# A minibinder on the acidic face of a YecA family protein

The binder covered a largely helical surface of a YecA family protein from Pseudomonadota, where aspartates and glutamates surrounded patches of nonpolar side chains. All outcomes here are predictions, drawn from computed models of the complex rather than from measurements.

The target sequence, possibly one domain of the protein, was: MTYRSVEAILEQQDADLGAAEAHGIATGMLCVEIRADAENWLRELIDDEQQLIDEDKALLHGVFEKTRVLLENQNEDFAFDLLMPEDDDPLDEQVEALRCWCQGFLFGVGYAQTGSDWPGDTAEVMRDMIELTKIDTDVGDEDDENALVELREYVRAAVFTVRDQFAELGQSQPH

The starting 79-residue minibinder, which served as the first lead, was: RRRSSERAARYIRADGKIRIKDAAILMRENAIEDGTLSLKALRFYMVSTVPALLERGKITEEEAIELLEEKAKIYEALQ

This is the structural model for those sequences.
Amino acid sequence: MTYRSVEAILEQQDADLGAAEAHGIATGMLCVEIRADAENWLRELIDDEQQLIDEDKALLHGVFEKTRVLLENQNEDFAFDLLMPEDDDPLDEQVEALRCWCQGFLFGVGYAQTGSDWPGDTAEVMRDMIELTKIDTDVGDEDDENALVELREYVRAAVFTVRDQFAELGQSQPH
Amino acid sequence: RRRSSERAARYIRADGKIRIKDAAILMRENAIEDGTLSLKALRFYMVSTVPALLERGKITEEEAIELLEEKAKIYEALQ
């Protein structure tokens, strides 16, 4: 439901990206800076956000804020998931969405980070994300379905890794 | 990391793409061999895949138990 609603808004606005990539960007921004501003995210999705009707803008803001809530508290990790097509949607559509989600995550992590040095194992996670963007969408068998399930769980774990590493970096801030 | 790049080269085809099955193997190998995930996140990843497959009807309960036993051995080796 949410996936299709975001896709429809982005398509109506002639955006260059879909819902999965948009959520990947949001997740990456929030992993680096939990206080990231949803307006910066909206500006990356839609060139003229003034064209958004209030309902659509509220829906997009809701996606970003829900993602923030789920990433703020490690007790919510089981509830965090990628914004993806449904399990009964075509497998090639799901795999393409995963590729796009990973592209968005790469962009989102890089958005607010000005240095070339990422904390801890973040650089290795980002290299993994780059590899995931190379997945061939010519898929169809049960082993491909199982691989997708495993990769989605890997990506969730990668998100938690990156979030925690940047959170540790931020804890050195003075009051 | 140089080590991660060498492993990826085993799976990336001449057209620059990777089969999804090989991507899953690569990510598992990177996580276990190179420690790309935090230990907490690795434990989550290793555990969460099996119930996700079972819930989606992709494996039987017997298959889930076997997979959990295999992952438990890997998990113990990482302690």
């Amino acid at each position: 439901m949410t996936y299709r609603s975001v896709e429809a808004i982005l398509e109506q606005q002639d955006a260059d990206l879909g819902a999965a990539e948009a959520h990947g960007i949001a997740t990456g921004m929030l992993c680096v800076e939990i206080r990231a501003d949803a307006e910066n995210w909206l500006r990356e999705l839609i060139d003229d956000e003034q064209q958004l009707i209030d309902e659509d803008k509220a829906l997009l803001h809701g996606v970003f804020e829900k993602t923030r809530v789920l990433l703020e508290n490690q007790n919510e990790d089981f509830a965090f998931d990628l914004l993806m097509p449904e399990d009964d949607d075509p497998l090639d559509e799901q795999v393409e969405a995963l590729r796009c989600w990973c592209q968005g995550f790469l962009f989102g992590v890089g958005y607010a980070q000005t240095g070339s040095d990422w904390p801890g194992d973040t650089a290795e996670v980002m290299r993994d994300m780059i590899e995931l963007t190379k997945i061939d969408t010519d898929v169809g068998d049960e082993d491909d379905e199982n691989a997708l399930v495993e990769l989605r769980e890997y990506v969730r774990a990668a998100v938690f890794t990156v979030r925690d590493q940047f959170a540790e970096l931020g804890q050195s801030q003075p009051h | 990391r140089r080590r991660s790049s060498e492993r990826a080269a085993r799976y990336i085809r001449a057209d620059g793409k990777i089969r999804i099955k090989d991507a899953a193997i690569l990510m598992r190998e990177n996580a276990i061999e190179d420690g790309t995930l935090s230990l907490k996140a690795l434990r989550f990843y290793m555990v969460s895949t099996v119930p996700a497959l079972l819930e989606r009807g992709k494996i039987t309960e017997e298959e889930a138990i076997e997979l959990l036993e295999e992952k438990a051995k890997i998990y113990e080796a990482l302690q």

## The nonpolar patch and the acidic cluster

In the first trial, the binder mutation L37F ranked about the same as the start and was not kept. Like leucine, the ring lay against target Tyr154, Ala157 and Ala158. It also reached Thr161, but binder Ala41 lost touch with target Ala157, which may have offset any gain.

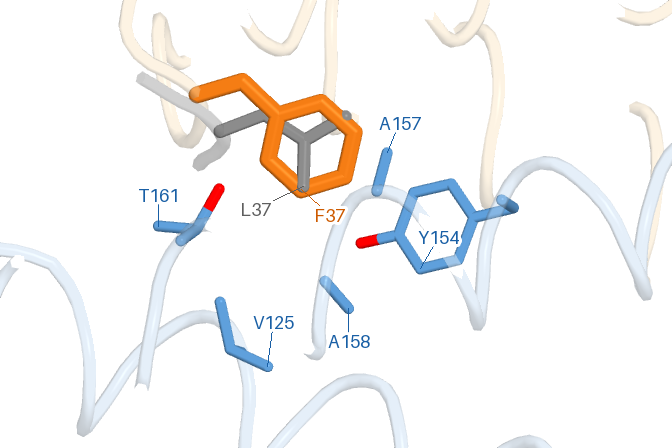
L37F beside target Tyr154, Ala157, Ala158 and Thr161, with the old side chain gray, the new one orange and target residues blue. Each close-up shows one of several predicted models, with close polar atoms joined by dashes; the discussion ignores those that don't recur across predictions.

K21Y/M27Y/F44W ranked far worse. Tyr21 gave up lysine's salt bridges to target Asp141 and Asp144, while Tyr27 retained methionine's partners. Trp44 touched target Asp77 but left Ala157 and Phe160, suggesting a poorer fit for the larger ring, although no mutation could be blamed individually.

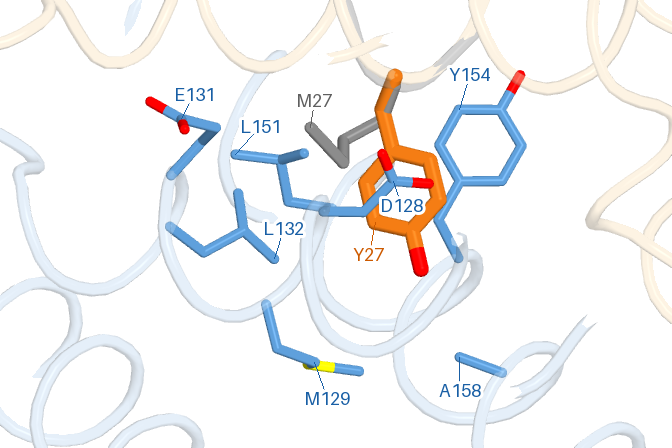
M27Y among target Asp128, Leu132, Leu151 and Tyr154.

K21R/A41G ranked better and became the current lead. Arg21 kept the salt bridges to target Asp141 and Asp144 and added Asp143, as its broad guanidinium group allows. Gly41 only grazed target Ala157, where alanine had packed, and binder Lys40 gained a salt bridge to target Asp164. The mutations' separate contributions were unresolved.

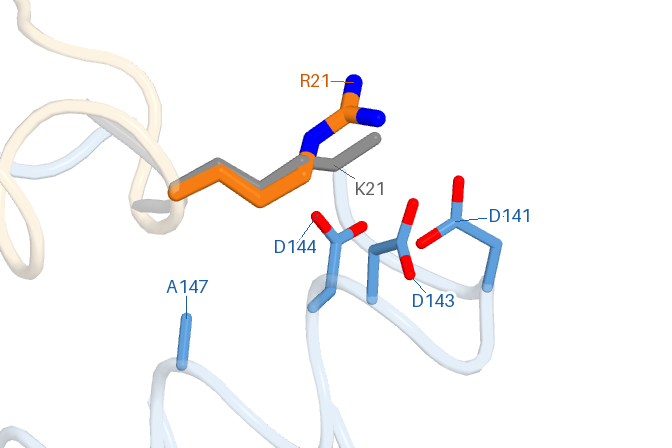
K21R with target Asp141, Asp143 and Asp144.

## The binder's third helix and the loop before it

M46F also ranked better and was carried forward. Neither side chain at this third-helix position made lasting contact with the target. Binder Lys58 gained packing against target Glu145, but the contacts offered little explanation; an effect on the binder's own fold was possible.

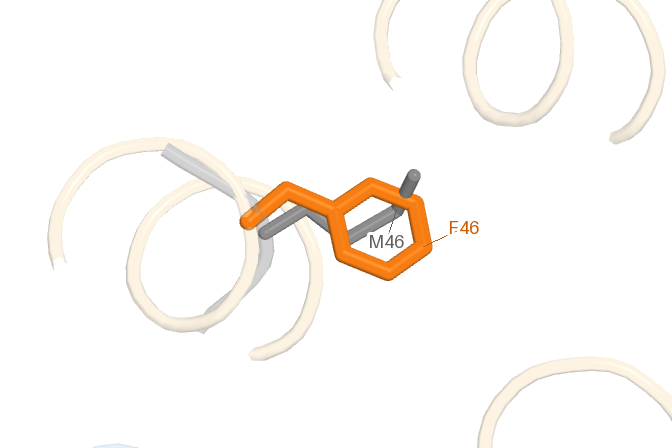
M46F, with no target residue near enough to be drawn.

With T36V/G41A/P51R the design ranked better again, and all three mutations entered the current lead. In the loop, Val36 traded threonine's hydrogen bond to target Tyr154 for nonpolar contact with Val125, while staying against Glu124. Ala41 restored packing on target Ala157. Arg51, like proline, had no persistent target partner. Closer nonpolar packing may have helped, but no mutation was tested alone.

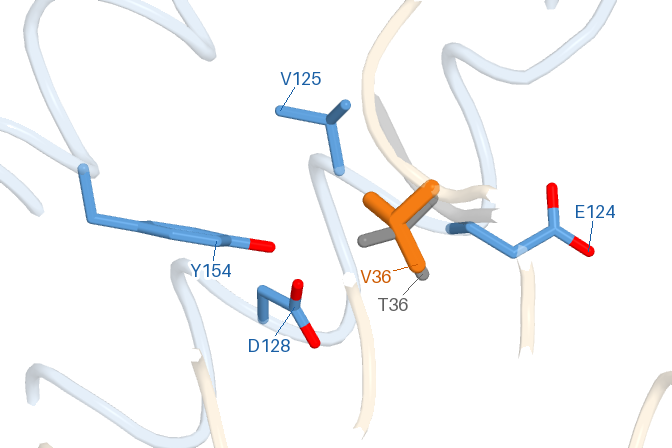
T36V near target Glu124, Val125 and Tyr154.

## The binder's second helix and its surroundings

A8R/R21K/A24I ranked level with the current lead and was set aside. Arg8, in the first helix, added salt bridges to target Asp128 and Glu131, and Ile24 extended alanine's contacts to target Glu150. Lys21 lost the bridge to target Asp143, and binder Met27 lost contact with target Leu151. Gains and losses may have cancelled.

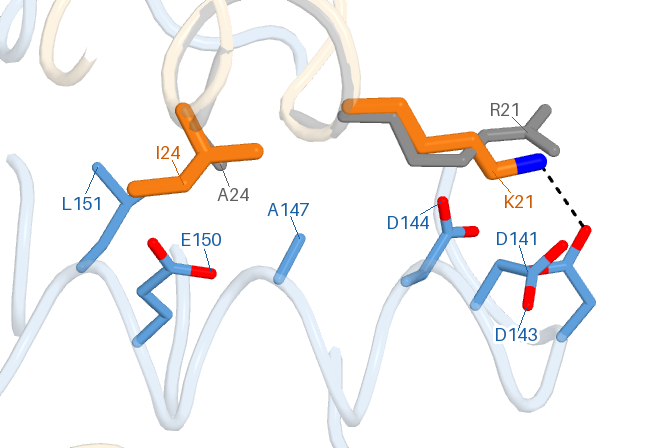
R21K/A24I beside target Asp141, Asp143, Asp144, Ala147, Glu150 and Leu151.

The A24G/V36L/F44N trial ranked far worse. Gly24 lost alanine's packing on target Ala147 and Leu151, and Leu36 no longer met target Val125. Small, polar Asn44 held none of phenylalanine's contacts with target Phe78, Arg156, Ala157 and Phe160. The combined loss of nonpolar packing was a likely cause.

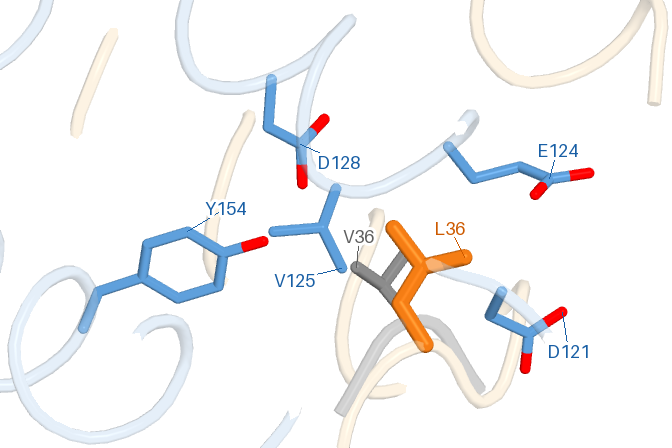
V36L near target Glu124 and Val125.

R21K/V47I/K58H ranked much like the current lead, which stayed. Lys21 again dropped the salt bridge to target Asp143, and position 47 remained off the interface. His58 exchanged a salt bridge with target Glu145 for a hydrogen bond to Asn146. These polar pairings appeared replaceable.

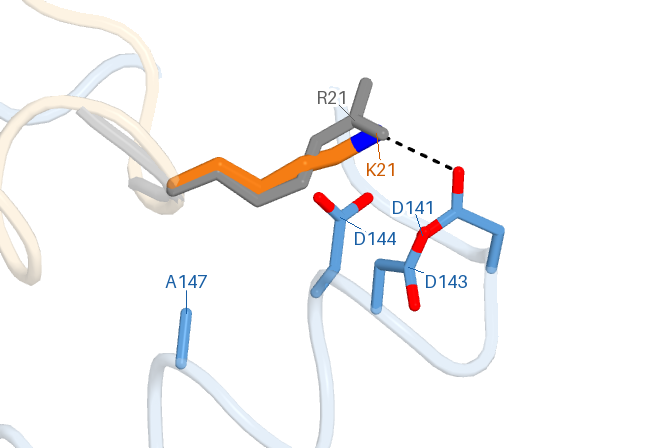
R21K with target Asp141, Asp143 and Asp144.

On its own, M27R ranked worse. Arginine kept methionine's contacts with target Asp128, Leu132, Leu151 and Tyr154, and added salt bridges to Asp128 and Glu131. However, binder Arg13 and Leu26 lost packing on target Asp136 and Glu131, respectively. Placing a charge in this partly nonpolar site probably cost more than the bridges returned.

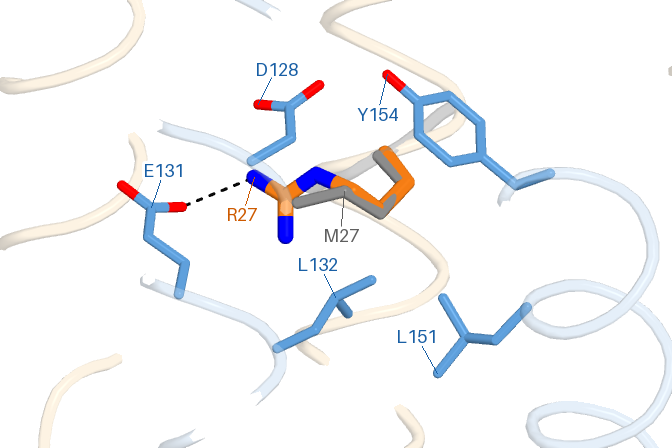
M27R among target Asp128, Glu131, Leu132, Leu151 and Tyr154.

## The backbone pairing and the flanks of the interface

I18L ranked no differently and was not adopted. This binder loop residue kept its backbone hydrogen bonds to the backbone of target Lys134 and Asp136. Leucine still touched Lys134 but missed Ile135, a contact that seemed dispensable.

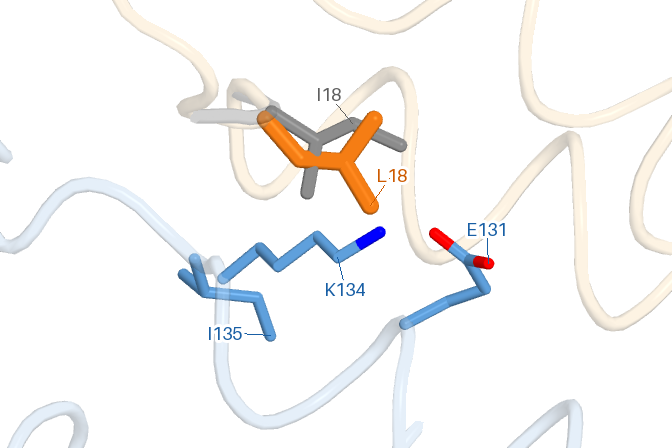
I18L beside target Lys134 and Ile135.

I18G/R28L/A52N ranked worse. Gly18 preserved the backbone pairing but had no side chain to pack. Leu28 forfeited arginine's salt bridge to target Glu150, and binder Tyr45 also lost its hydrogen bond and packing there. Asn52 gained contact with target Val149 and a hydrogen bond to Glu153, apparently too little to compensate.

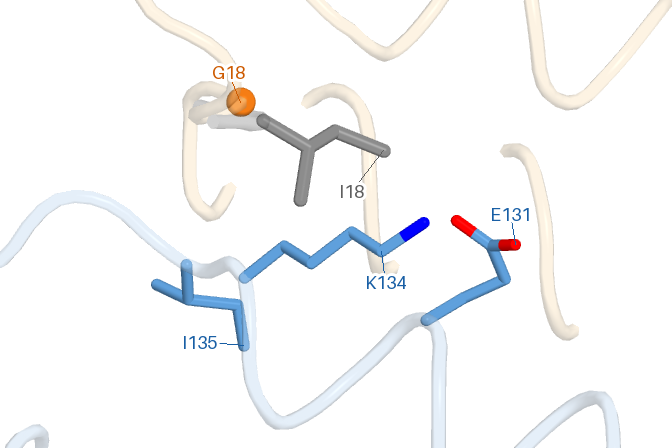
I18G beside target Lys134 and Ile135.

For I20V/R21E/R56K, the design ranked about the same, leaving the current lead in place. Val20 kept target Ile135, Val139 and Asp144 but lost Val95, Ala147, Leu148 and Leu151. Glu21 put a negative charge beside the target's aspartates. Lys56 retained the salt bridge to target Asp87 without arginine's closeness to Arg152. The contacts did not readily explain this tolerance, which argued against an essential positive charge at position 21.

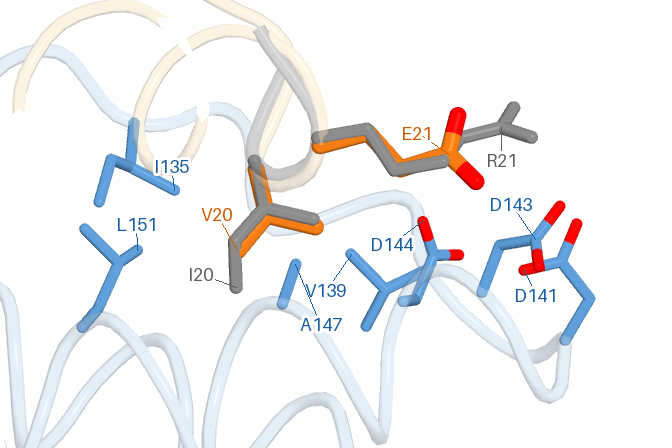
I20V/R21E among target Ile135, Val139, Asp141, Asp143, Asp144 and Leu151.

A8G likewise ranked alongside the current lead and was not retained. Removing the methyl group ended the contact with target Glu131, which apparently contributed little.

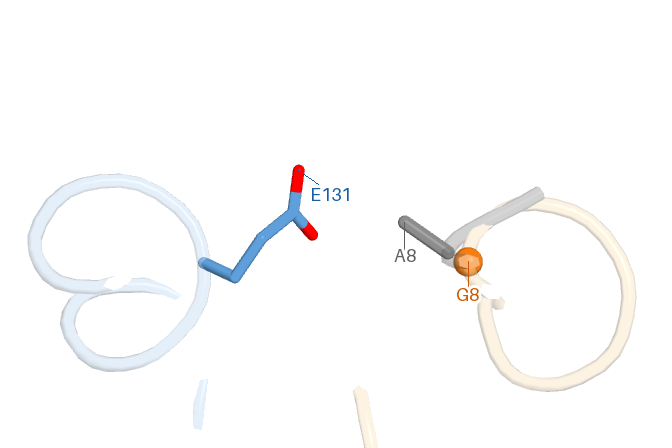
A8G beside target Glu131.

The L26F/S38D/K40L design ranked worse. Phe26 lay on target Glu131 as leucine had. Asp38 kept the backbone hydrogen bond to target Thr161 but brought its charge near Asp164, while Leu40 lost lysine's hydrogen bond to target Gln74. Making the binder more negative beside an acidic edge may have hurt.

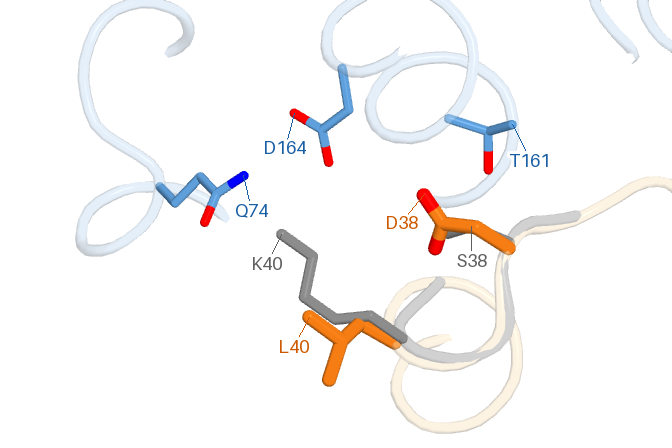
S38D/K40L near target Gln74, Thr161 and Asp164.

G16V/Y45H ranked far worse. Val16, like glycine, only brushed target Lys134, but nearby binder Arg13 lost its salt bridge and packing with target Asp136. His45 kept contact with target Glu153 and Tyr154, yet replaced tyrosine's packing and hydrogen bond at Glu150 with hydrogen bonds to the target backbone. Either the shorter ring or loop strain from replacing glycine could have been responsible.

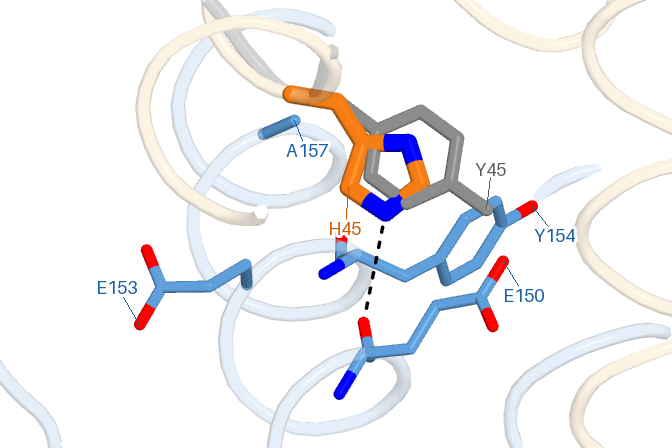
Y45H beside target Glu150, Glu153 and Tyr154.

## The whole interface

The best design carried K21R/T36V/M46F/P51R. It ranked far better than the start, with a confidently predicted interface.

Its sequence was: RRRSSERAARYIRADGKIRIRDAAILMRENAIEDGVLSLKALRFYFVSTVRALLERGKITEEEAIELLEEKAKIYEALQ

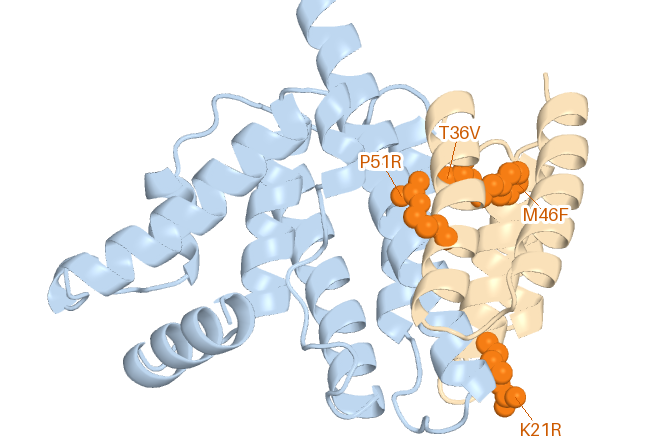
The final complex, with the target pale blue, the binder pale orange and side chains that differ from the start as orange spheres.

The predictions favored a nonpolar centre bordered by polar contacts. On the binder, this meant Phe44 against target Phe78 and Phe160, Met27 against target Leu132 and Leu151, and Tyr45 at target Glu150 and Tyr154, supported by compact nonpolar residues at 24, 36 and 41. Binder position 18 paired through its backbone and accepted isoleucine or leucine, while 20 and 37 also tolerated related hydrophobic residues. Binder Phe46 helped without touching the target.

Around that centre, the models favored keeping binder Arg13, Arg28 and Lys40 with their polar partners, while position 21 was permissive. They disfavored arginine at 27 despite its extra salt bridges. On the less certain evidence of combined mutations, they also argued against replacing Phe44, Tyr45 or Gly16, stripping side chains from 18 or 24, and placing an acid at 38 beside target Asp164.